The only tryptophan in this microsporidian peptidyl-tRNA hydrolase lies on a strand that, with a neighbouring helix, forms much of the site facing an antibody Fv. All structures and binding effects here are computational predictions, with no experimental measurement behind them.

Target sequence: MAFVQYILLRDDLNFSRGALVAQACHSSVCSIEKYRGHPDTIEYLRDLKSMAKIVLKIGEKDVKETESYLVAKGIDHTVWIESPENIPTCISLRPYSRDQIPEVVEYFRRFRLFA

Starting antibody: VH: QVQLVQSGAEVKKPGSSVKVSCKASGGSIRFDIVSWVRQAPGQGLEWMGWILPVISDTNYAQKFQGRVIITADESSNTAYMELNSLKSEDTAVYYCAKNQNFEYSGGHYDPANYLYIWGQGTMVTVSS VL: DIVLTQTPLSLPVSLGDQASISCRSSQSLLYSYEKENFHWYLQKPGQSPKLLIYKASNRASGVPDRFSGSGSGTDFTLKISRVEAEDLGVYFCSQRGLMSRYTFGAGTKLELK

Modelled complex:
């Protein structure tokens, strides 16, 4: 089973590279911990060499729409809010197989890879 | 304060259609999930479907698939539910309800999915 | 779709009694966030339903502390420690089922003996 964790990371913040990487780490760990009892998360973590992630760019204007979409589709996720700025920096799903969420995979094609 | 105000009662003949409106005040519905729920006289609650207006995404209960159309008009801040091919068993009070999108939880948002604000209901009577 | 089975369907009480309403889900919520999608609503006579308890155990704004919700897995319970006249009406459990679809229990009518 090929599980992946989707991560949508803000690309429009005036953060250093290290600070942005930390946001993705915070968000990823938060999502994994929140959903640690889910069978898909358990299976994803069973092989630590194969913890695939897809990191996508997201801008401020798309955060609220994307969060609302994920809620509407019942997709398990977290949105990291960075202190002290009190802004959303990153959205992370729990691990999913892409076959479970084909609509969401298609929706995410609106975002480019974080390169 | 967000409020949902629905259109007035309607009397319809079998085979016709009804379109119930749900106007929001106190905030835009653009990013809100709006559900429709009905209640036949003396009966329980029956979820019909929802819309997410920002992308016009909908989900319908299987029982109503093919007969229900849920839409929204952001400029008037109004959601609509249209039920086609009416039968006498469609006689019910129809409610709109607004979902809570998320809850803040000390440094992050968690998704929410409960029906927080309800309209006053619209009685639709289907009789010959 | 997930089926929610409420018991009892009618609960006659005297004012001041304790009351307990059960709701059973056809699918377990034990190992995931699915109980976060389990809620209770109260519909008083002649009114729209109103949120009472969300996420199994959290009271909605303005709901007195005599109401409490509990449960896990397939079994959920709503308790009223001392029934008052304003508590009379129909109680519905609900859950957002598979494919982001809501379902409701059939309702429990809390009424005076």
């Amino acid at each position: 089973m090929a599980f992946v964790q989707y991560i949508l990371l803000r690309d429009d913040l005036n953060f250093s590279r290290g600070a942005l990487v930390a946001q993705a780490c915070h968000s990823s760990v938060c999502s994994i911990e929140k959903y640690r009892g889910h069978p898909d998360t358990i299976e994803y973590l069973r092989d630590l060499k194969s913890m695939a992630k897809i990191v996508l760019k997201i801008g401020e204007k798309d955060v609220k729409e994307t969060e609302s979409y994920l809620v509407a589709k019942g997709i398990d996720h977290t949105v990291w809010i960075e202190s002290p700025e009190n802004i959303p920096t990153c959205i992370s799903l729990r691990p999913y197989s892409r076959d479970q969420i084909p609509e969401v995979v298609e929706y995410f094609r609106r975002f480019r890879l974080f390169a | 304060q967000v409020q949902l105000v629905q259109s007035g009662a309607e009397v319809k003949k079998p085979g016709s259609s009804v379109k119930v409106s749900c106007k929001a005040s106190g905030g835009s519905i653009r990013f809100d999930i709006v559900s429709w729920v009905r209640q036949a006289p003396g009966q329980g609650l029956e979820w019909m479907g929802w819309i997410l207006p920002v992308i016009s995404d909908t989900n319908y209960a299987q029982k109503f698939q093919g007969r229900v159309i849920i839409t929204a008009d952001e400029s008037s801040n109004t959601a609509y539910m249209e039920l086609n091919s009416l039968k006498s068993e469609d006689t019910a009070v129809y409610y709109c309800a607004k979902n809570q999108n998320f809850e803040y939880s000390g440094g992050h948002y968690d998704p929410a999915n409960y029906l927080y604000i309800w309209g006053q209901g619209t009685m639709v009577t289907v009789s010959s | 779709d997930i089926v929610l089975t409420q018991t009892p369907l009618s609960l006659p009480v005297s004012l001041g009694d304790q009351a307990s309403i059960s709701c059973r889900s056809s699918q377990s919520l034990l190992y995931s966030y699915e109980k976060e999608n389990f809620h209770w609503y109260l519909q008083k006579p002649g009114q729209s339903p109103k949120l009472l308890i969300y996420k199994a155990s959290n009271r909605a704004s303005g709901v007195p502390d005599r109401f409490s919700g509990s449960g896990s897995g397939t079994d959920f319970t709503l308790k009223i420690s001392r029934v008052e006249a304003e508590d009379l009406g129909v109680y519905f459990c609900s859950q957002r089922g598979l494919m982001s679809r809501y379902t409701f229990g059939a309702g429990t009518k809390l009424e005076l003996k």

Numbering runs sequentially along each chain. Antibody residues are marked heavy-chain or light-chain; all others are the target's. Initially, heavy-chain CDR-H1 and CDR-H2 cover the helix from Lys64 to Lys73, while CDR-H3 follows the strand from His77 through Trp80 to Ile81. The light chain reaches the helix end and the region around Lys34.

The first variant has arginine in place of heavy-chain Leu52 and phenylalanine in place of light-chain Tyr33. Its predicted binding is far worse than that of the start, the running best. The leucine packs against Ser68 and Tyr69, and the tyrosine against Lys34 and Tyr35, with a hydrogen bond to the Lys34 backbone. Either the added charge or the missing hydroxyl could matter, but no reliable pose emerges to tell.

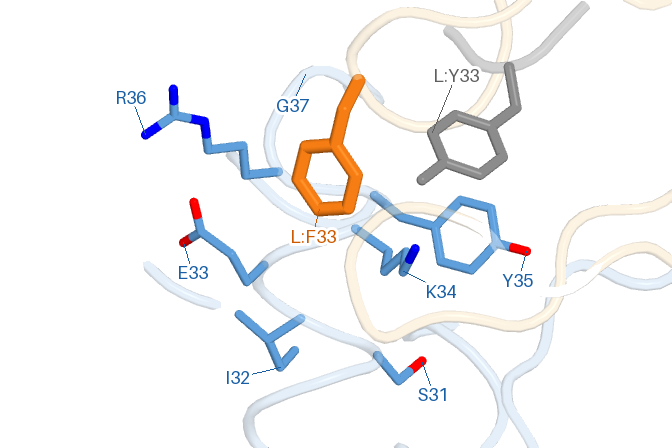
Phenylalanine (orange) in place of light-chain Tyr33 (gray), overlaid on the earlier pose near target Lys34 and Tyr35 (blue). Here and below, any dashes link polar atoms that lie close in one sampled model; the text follows the consensus of the predictions, so the two can differ.

Next, arginine in place of heavy-chain Val54 and asparagine in place of light-chain Tyr31: the variant is expected to bind far more weakly. The original residues rest on Glu65 and Pro39, respectively. Arginine might seem a natural partner for Glu65, yet the complex cannot be modelled with confidence, and the cause stays open.

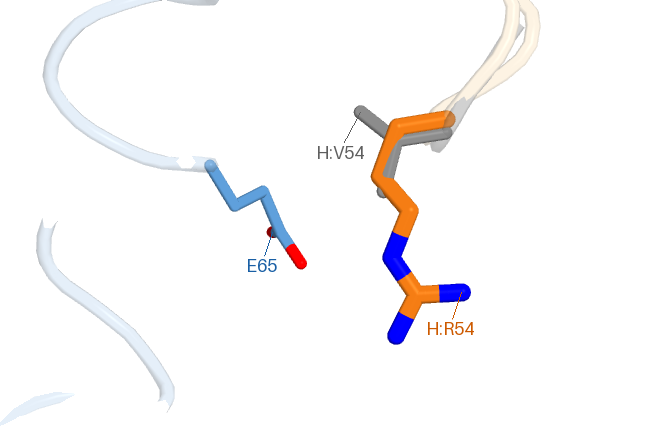
Arginine in place of heavy-chain Val54, overlaid on the earlier pose beside Glu65.

With tryptophan in place of heavy-chain Ile55 and tyrosine in place of heavy-chain Gly107, the modelled complex is much weaker. The isoleucine lies against Glu65 and Tyr69, and the glycine pairs backbone to backbone with Ile81. Both substitutions add bulk, so crowding is plausible, though the pose is too uncertain to confirm it.

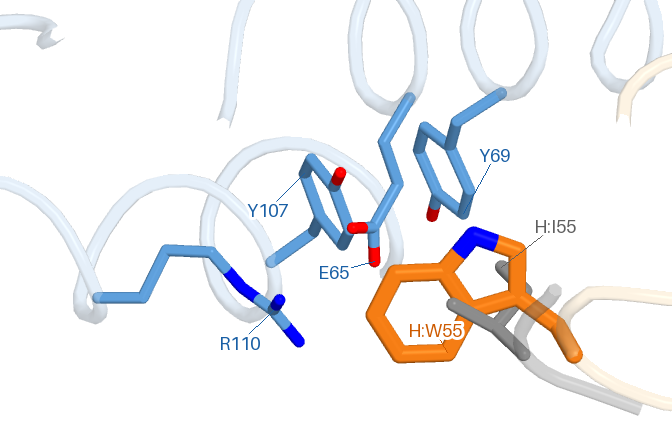
Tryptophan in place of heavy-chain Ile55, with target Glu65 and Tyr69.

For asparagine in place of heavy-chain Phe31, predicted affinity is severely compromised. The phenylalanine packs on Lys64 and Glu65 and makes a backbone hydrogen bond to Ser68; the variant has no dependable pose. This lone substitution suggests that the ring matters, probably by covering the aliphatic stems of those charged side chains.

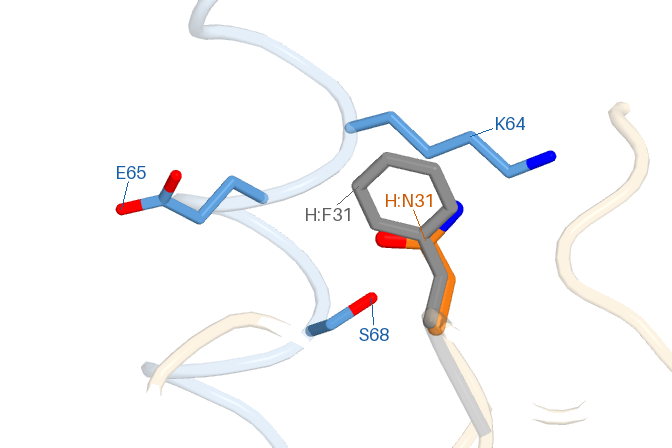
Asparagine in place of heavy-chain Phe31, overlaid on the earlier pose near Lys64, Glu65 and Ser68.

Serine in place of heavy-chain Asn99, with glycine in place of heavy-chain Pro111, leaves computed target engagement comparable to the running best. The serine loses a faint contact with Val71, and the glycine gives up packing on His77, only brushing Glu67 and Val71. Packing on Tyr69 and Pro39 also disappears, but new contacts with Pro88, Arg94 and Asp76 may compensate. The starting design is retained.

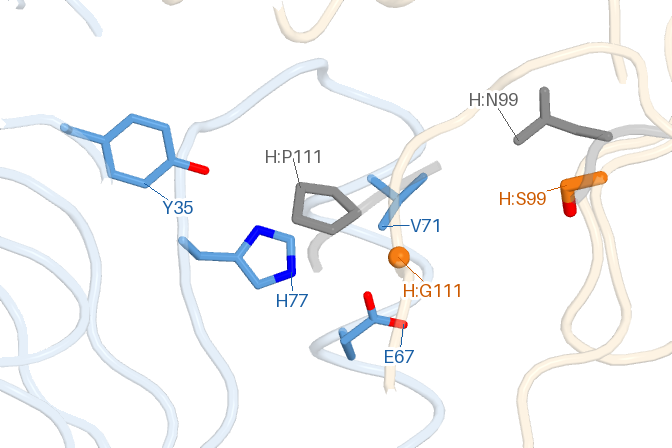
Glycine in place of heavy-chain Pro111 and serine in place of heavy-chain Asn99, near Glu67, Val71 and His77.

A variant with glutamate in place of heavy-chain Phe31 and phenylalanine in place of light-chain Ser100 is predicted to bind far worse. No trustworthy pose results. It removes the ring over Lys64 and Glu65 again, and replaces a serine that hydrogen-bonds to the Lys73 backbone. Ring loss fits the asparagine result, although either substitution could contribute.

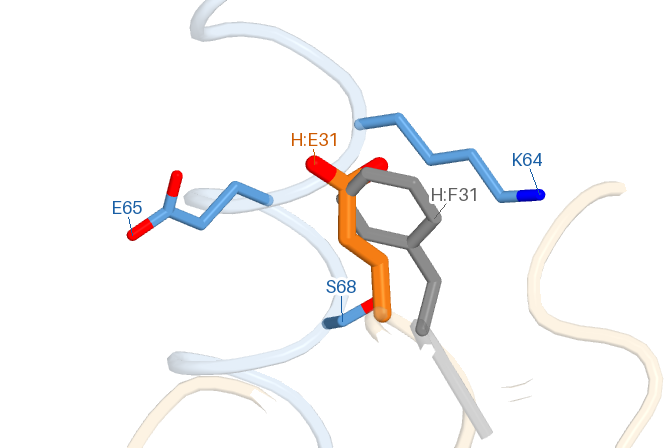
Glutamate in place of heavy-chain Phe31, with Lys64, Glu65 and Ser68.

Then tyrosine in place of heavy-chain Phe31 and histidine in place of light-chain Tyr31, versus the running best: expected binding is about the same. The new tyrosine preserves all the phenylalanine's contacts, supporting a preference for an aromatic ring. The histidine lets go of Pro39 at little apparent cost. Neither is kept.

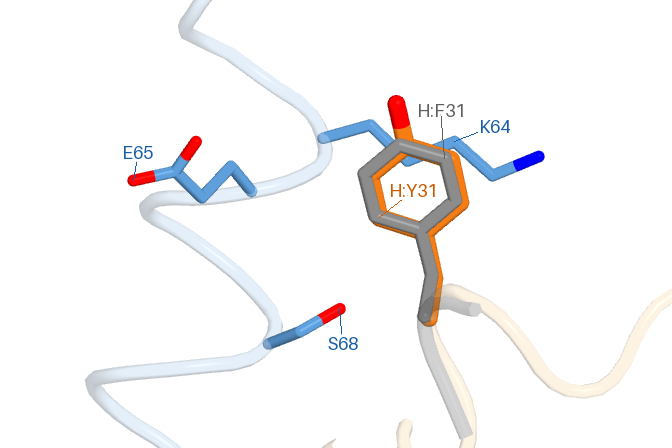
Tyrosine in place of heavy-chain Phe31, with Lys64, Glu65 and Ser68.

When phenylalanine in place of heavy-chain Leu52 is combined with tryptophan in place of heavy-chain Phe102, the modelled complex is much weaker. The original residues pack along the helix, the leucine on Ser68 and Tyr69 and the phenylalanine on Glu67. Larger side chains may not fit, but without a credible pose this remains an inference.

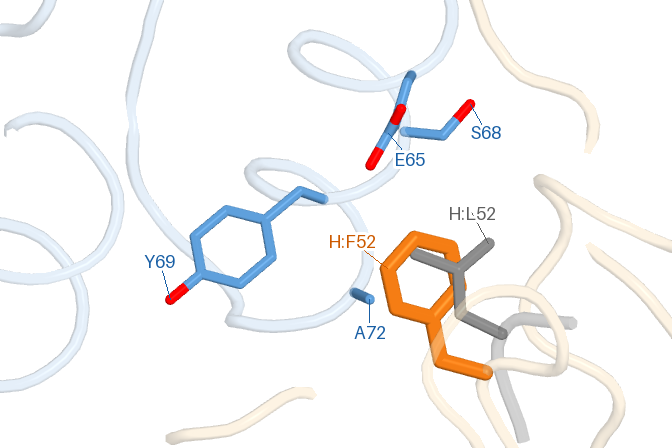
Phenylalanine in place of heavy-chain Leu52, near Ser68, Tyr69 and Ala72.

With tyrosine in place of heavy-chain Phe102 and glutamate in place of heavy-chain Tyr109, predicted affinity is greatly improved. Where the phenylalanine packs only on Glu67, the tyrosine also reaches Val71, His77 and Val79, and hydrogen-bonds to His77 and the Glu67 backbone, bridging helix and strand. The glutamate keeps the backbone pairing with Val79 and packing on Ile81, but loses packing on Val79 and brings negative charge near Glu67. The new tyrosine is the likelier source of the gain, though it is not tested alone. This becomes the running best.

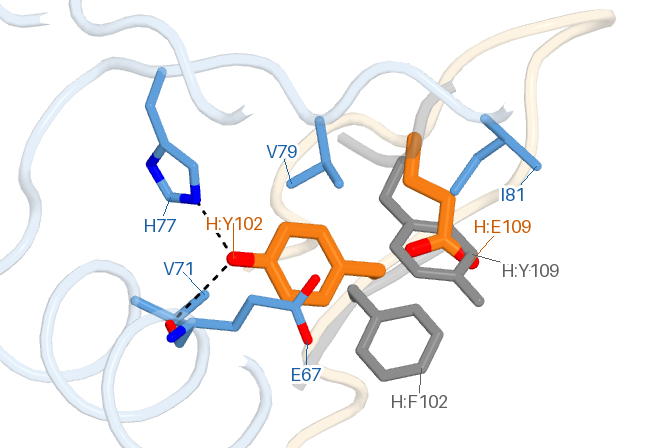
Glutamate in place of heavy-chain Tyr109 and tyrosine in place of heavy-chain Phe102, among Glu67, Val71, His77, Val79 and Ile81.

Asparagine in place of light-chain Tyr33 gives computed engagement comparable to the running best. The tyrosine, which by now packs on Tyr35 and His38, gives way to a hydrogen bond with Asp76. The exchange appears even, and the tyrosine stays.

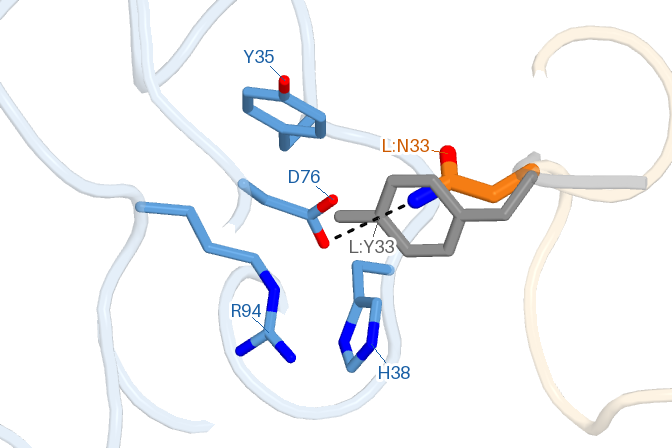
Asparagine in place of light-chain Tyr33, near Tyr35, His38 and Asp76.

The variant with leucine in place of heavy-chain Asn99 and tyrosine in place of heavy-chain His108 is predicted to bind better. The leucine, like the asparagine, only grazes Val71. The tyrosine keeps the histidine's packing on Cys30 and Trp80 and adds Thr78, while heavy-chain Leu52 gains Ala72. Fuller coverage by the larger ring may explain the gain, though the substitutions are not separated. Both carry forward.

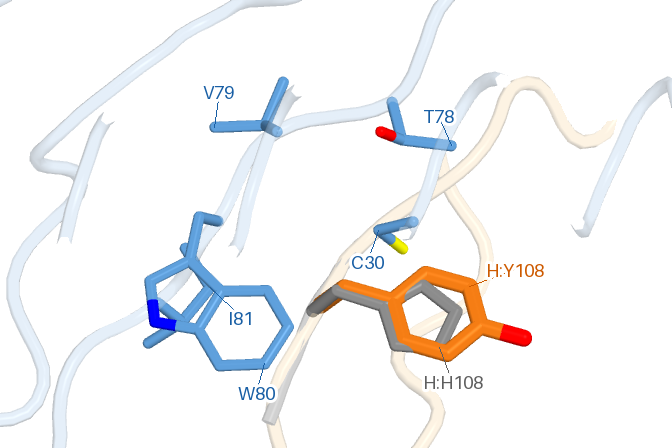
Tyrosine in place of heavy-chain His108, with Cys30, Thr78 and Trp80.

Now lysine in place of heavy-chain Glu109: the variant is expected to bind more tightly. The like-charge approach to Glu67 becomes a salt bridge, packing on Val79 returns, and the backbone pairing holds. Charge complementarity and a long aliphatic stem probably both help, despite heavy-chain Tyr104 losing contact with Ile81. The lysine joins the running best.

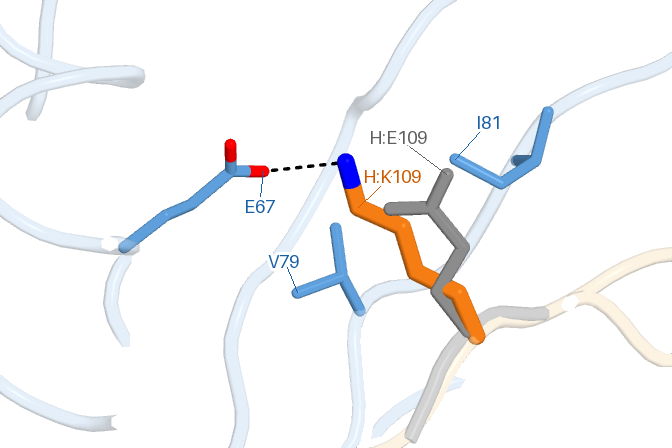
Lysine in place of heavy-chain Glu109, with Glu67, Val79 and Ile81.

When glutamine in place of heavy-chain Asp57 accompanies histidine in place of heavy-chain Lys109, the modelled complex is weaker. The glutamine forfeits a salt bridge with Lys73, while relieving a like-charge approach to Glu103. The histidine keeps the backbone pairing but loses the Glu67 salt bridge and Val79 packing. The two lost ion pairs are the likely cost, in unknown shares, and the running best stands.

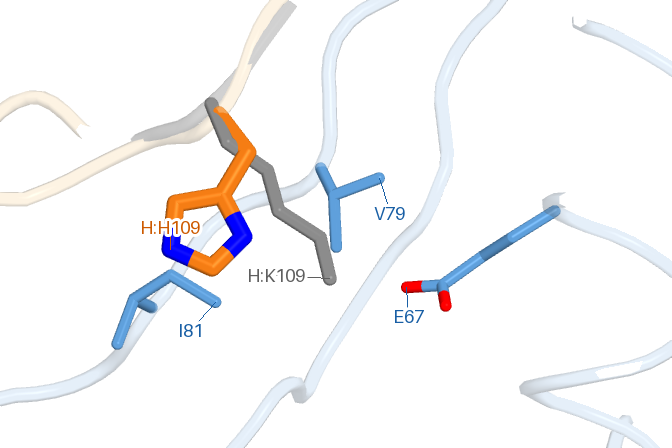
Histidine in place of heavy-chain Lys109, with Glu67, Val79 and Ile81.

For phenylalanine in place of light-chain Tyr31 and threonine in place of light-chain Ser32, predicted affinity is essentially unaltered. Both original residues merely skim His38, as does the threonine. The phenylalanine gains packing on Gln100 and a backbone hydrogen bond to Arg94, without evident benefit. Neither is adopted.

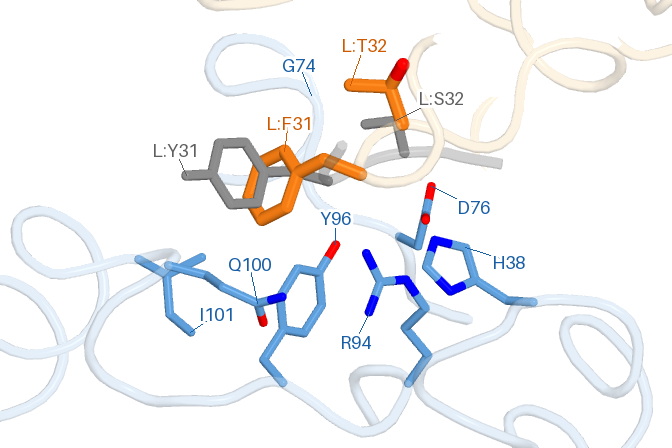
Phenylalanine in place of light-chain Tyr31 and threonine in place of light-chain Ser32, near His38, Arg94 and Gln100.

Valine in place of heavy-chain Pro111, with histidine in place of light-chain Tyr33, reduces computed engagement. The valine still packs on His77, while the histidine trades packing on Tyr35, Gly37 and His38 for glancing contacts. Since asparagine is tolerated there, ring loss alone is an incomplete explanation; a missing compensating hydrogen bond or altered CDR-H3 shape might contribute. The pair is set aside.

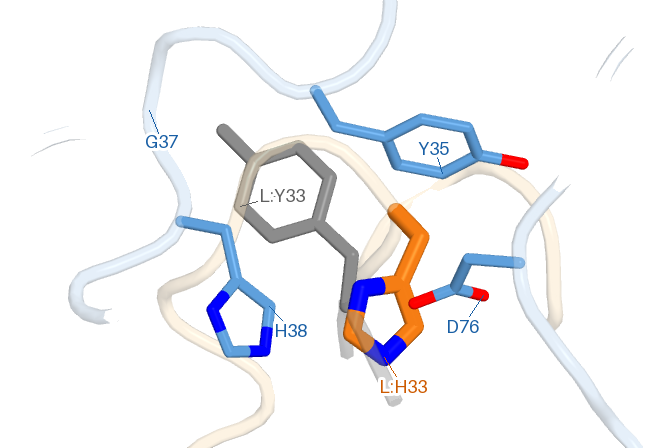
Histidine in place of light-chain Tyr33, near Tyr35, Gly37, His38 and Asp76.

The best design overall carries heavy-chain Leu99, Tyr102, Tyr108 and Lys109, with the light chain unchanged. It has a confidently modelled interface and is predicted to bind far better than the start.

Final antibody: VH: QVQLVQSGAEVKKPGSSVKVSCKASGGSIRFDIVSWVRQAPGQGLEWMGWILPVISDTNYAQKFQGRVIITADESSNTAYMELNSLKSEDTAVYYCAKLQNYEYSGGYKDPANYLYIWGQGTMVTVSS VL: DIVLTQTPLSLPVSLGDQASISCRSSQSLLYSYEKENFHWYLQKPGQSPKLLIYKASNRASGVPDRFSGSGSGTDFTLKISRVEAEDLGVYFCSQRGLMSRYTFGAGTKLELK

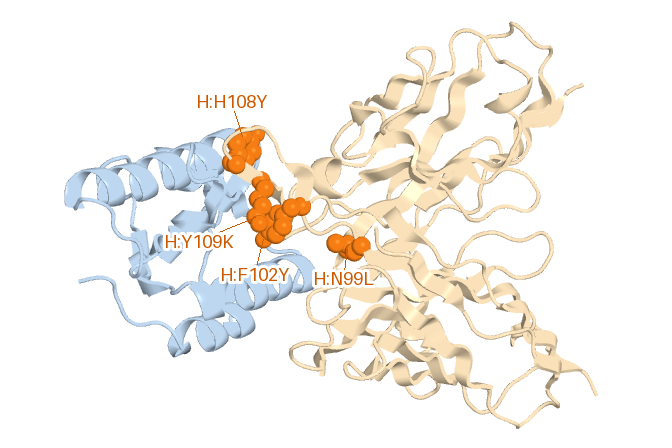
The final complex, with the target pale blue, the antibody pale orange and the substituted side chains as orange spheres.

The predictions favor a CDR-H3 that grips both strand and helix. Heavy-chain Gly107 and Lys109 pair with the backbone of Ile81 and Val79, and the lysine suits Glu67 better than glutamate does. Heavy-chain Tyr102 supplies a ring and hydrogen bonds between Glu67 and His77, and heavy-chain Tyr108 covers Cys30, Thr78 and Trp80.

Along the helix, they favor an aromatic ring at heavy-chain 31 and the existing aliphatic residues at heavy-chain 52, 54 and 55. Heavy-chain Asp57 and Asp110 meet Lys73 and Lys34, while light-chain Arg96 and Ser100 hydrogen-bond to the backbone at the helix end. Light-chain 31 and 32 look more permissive. The predictions argue against a small polar residue at heavy-chain 31, giving up the salt bridges to Glu67 and Lys73 together and, on evidence from paired substitutions only, bulkier or positively charged replacements for the aliphatic residues of CDR-H2.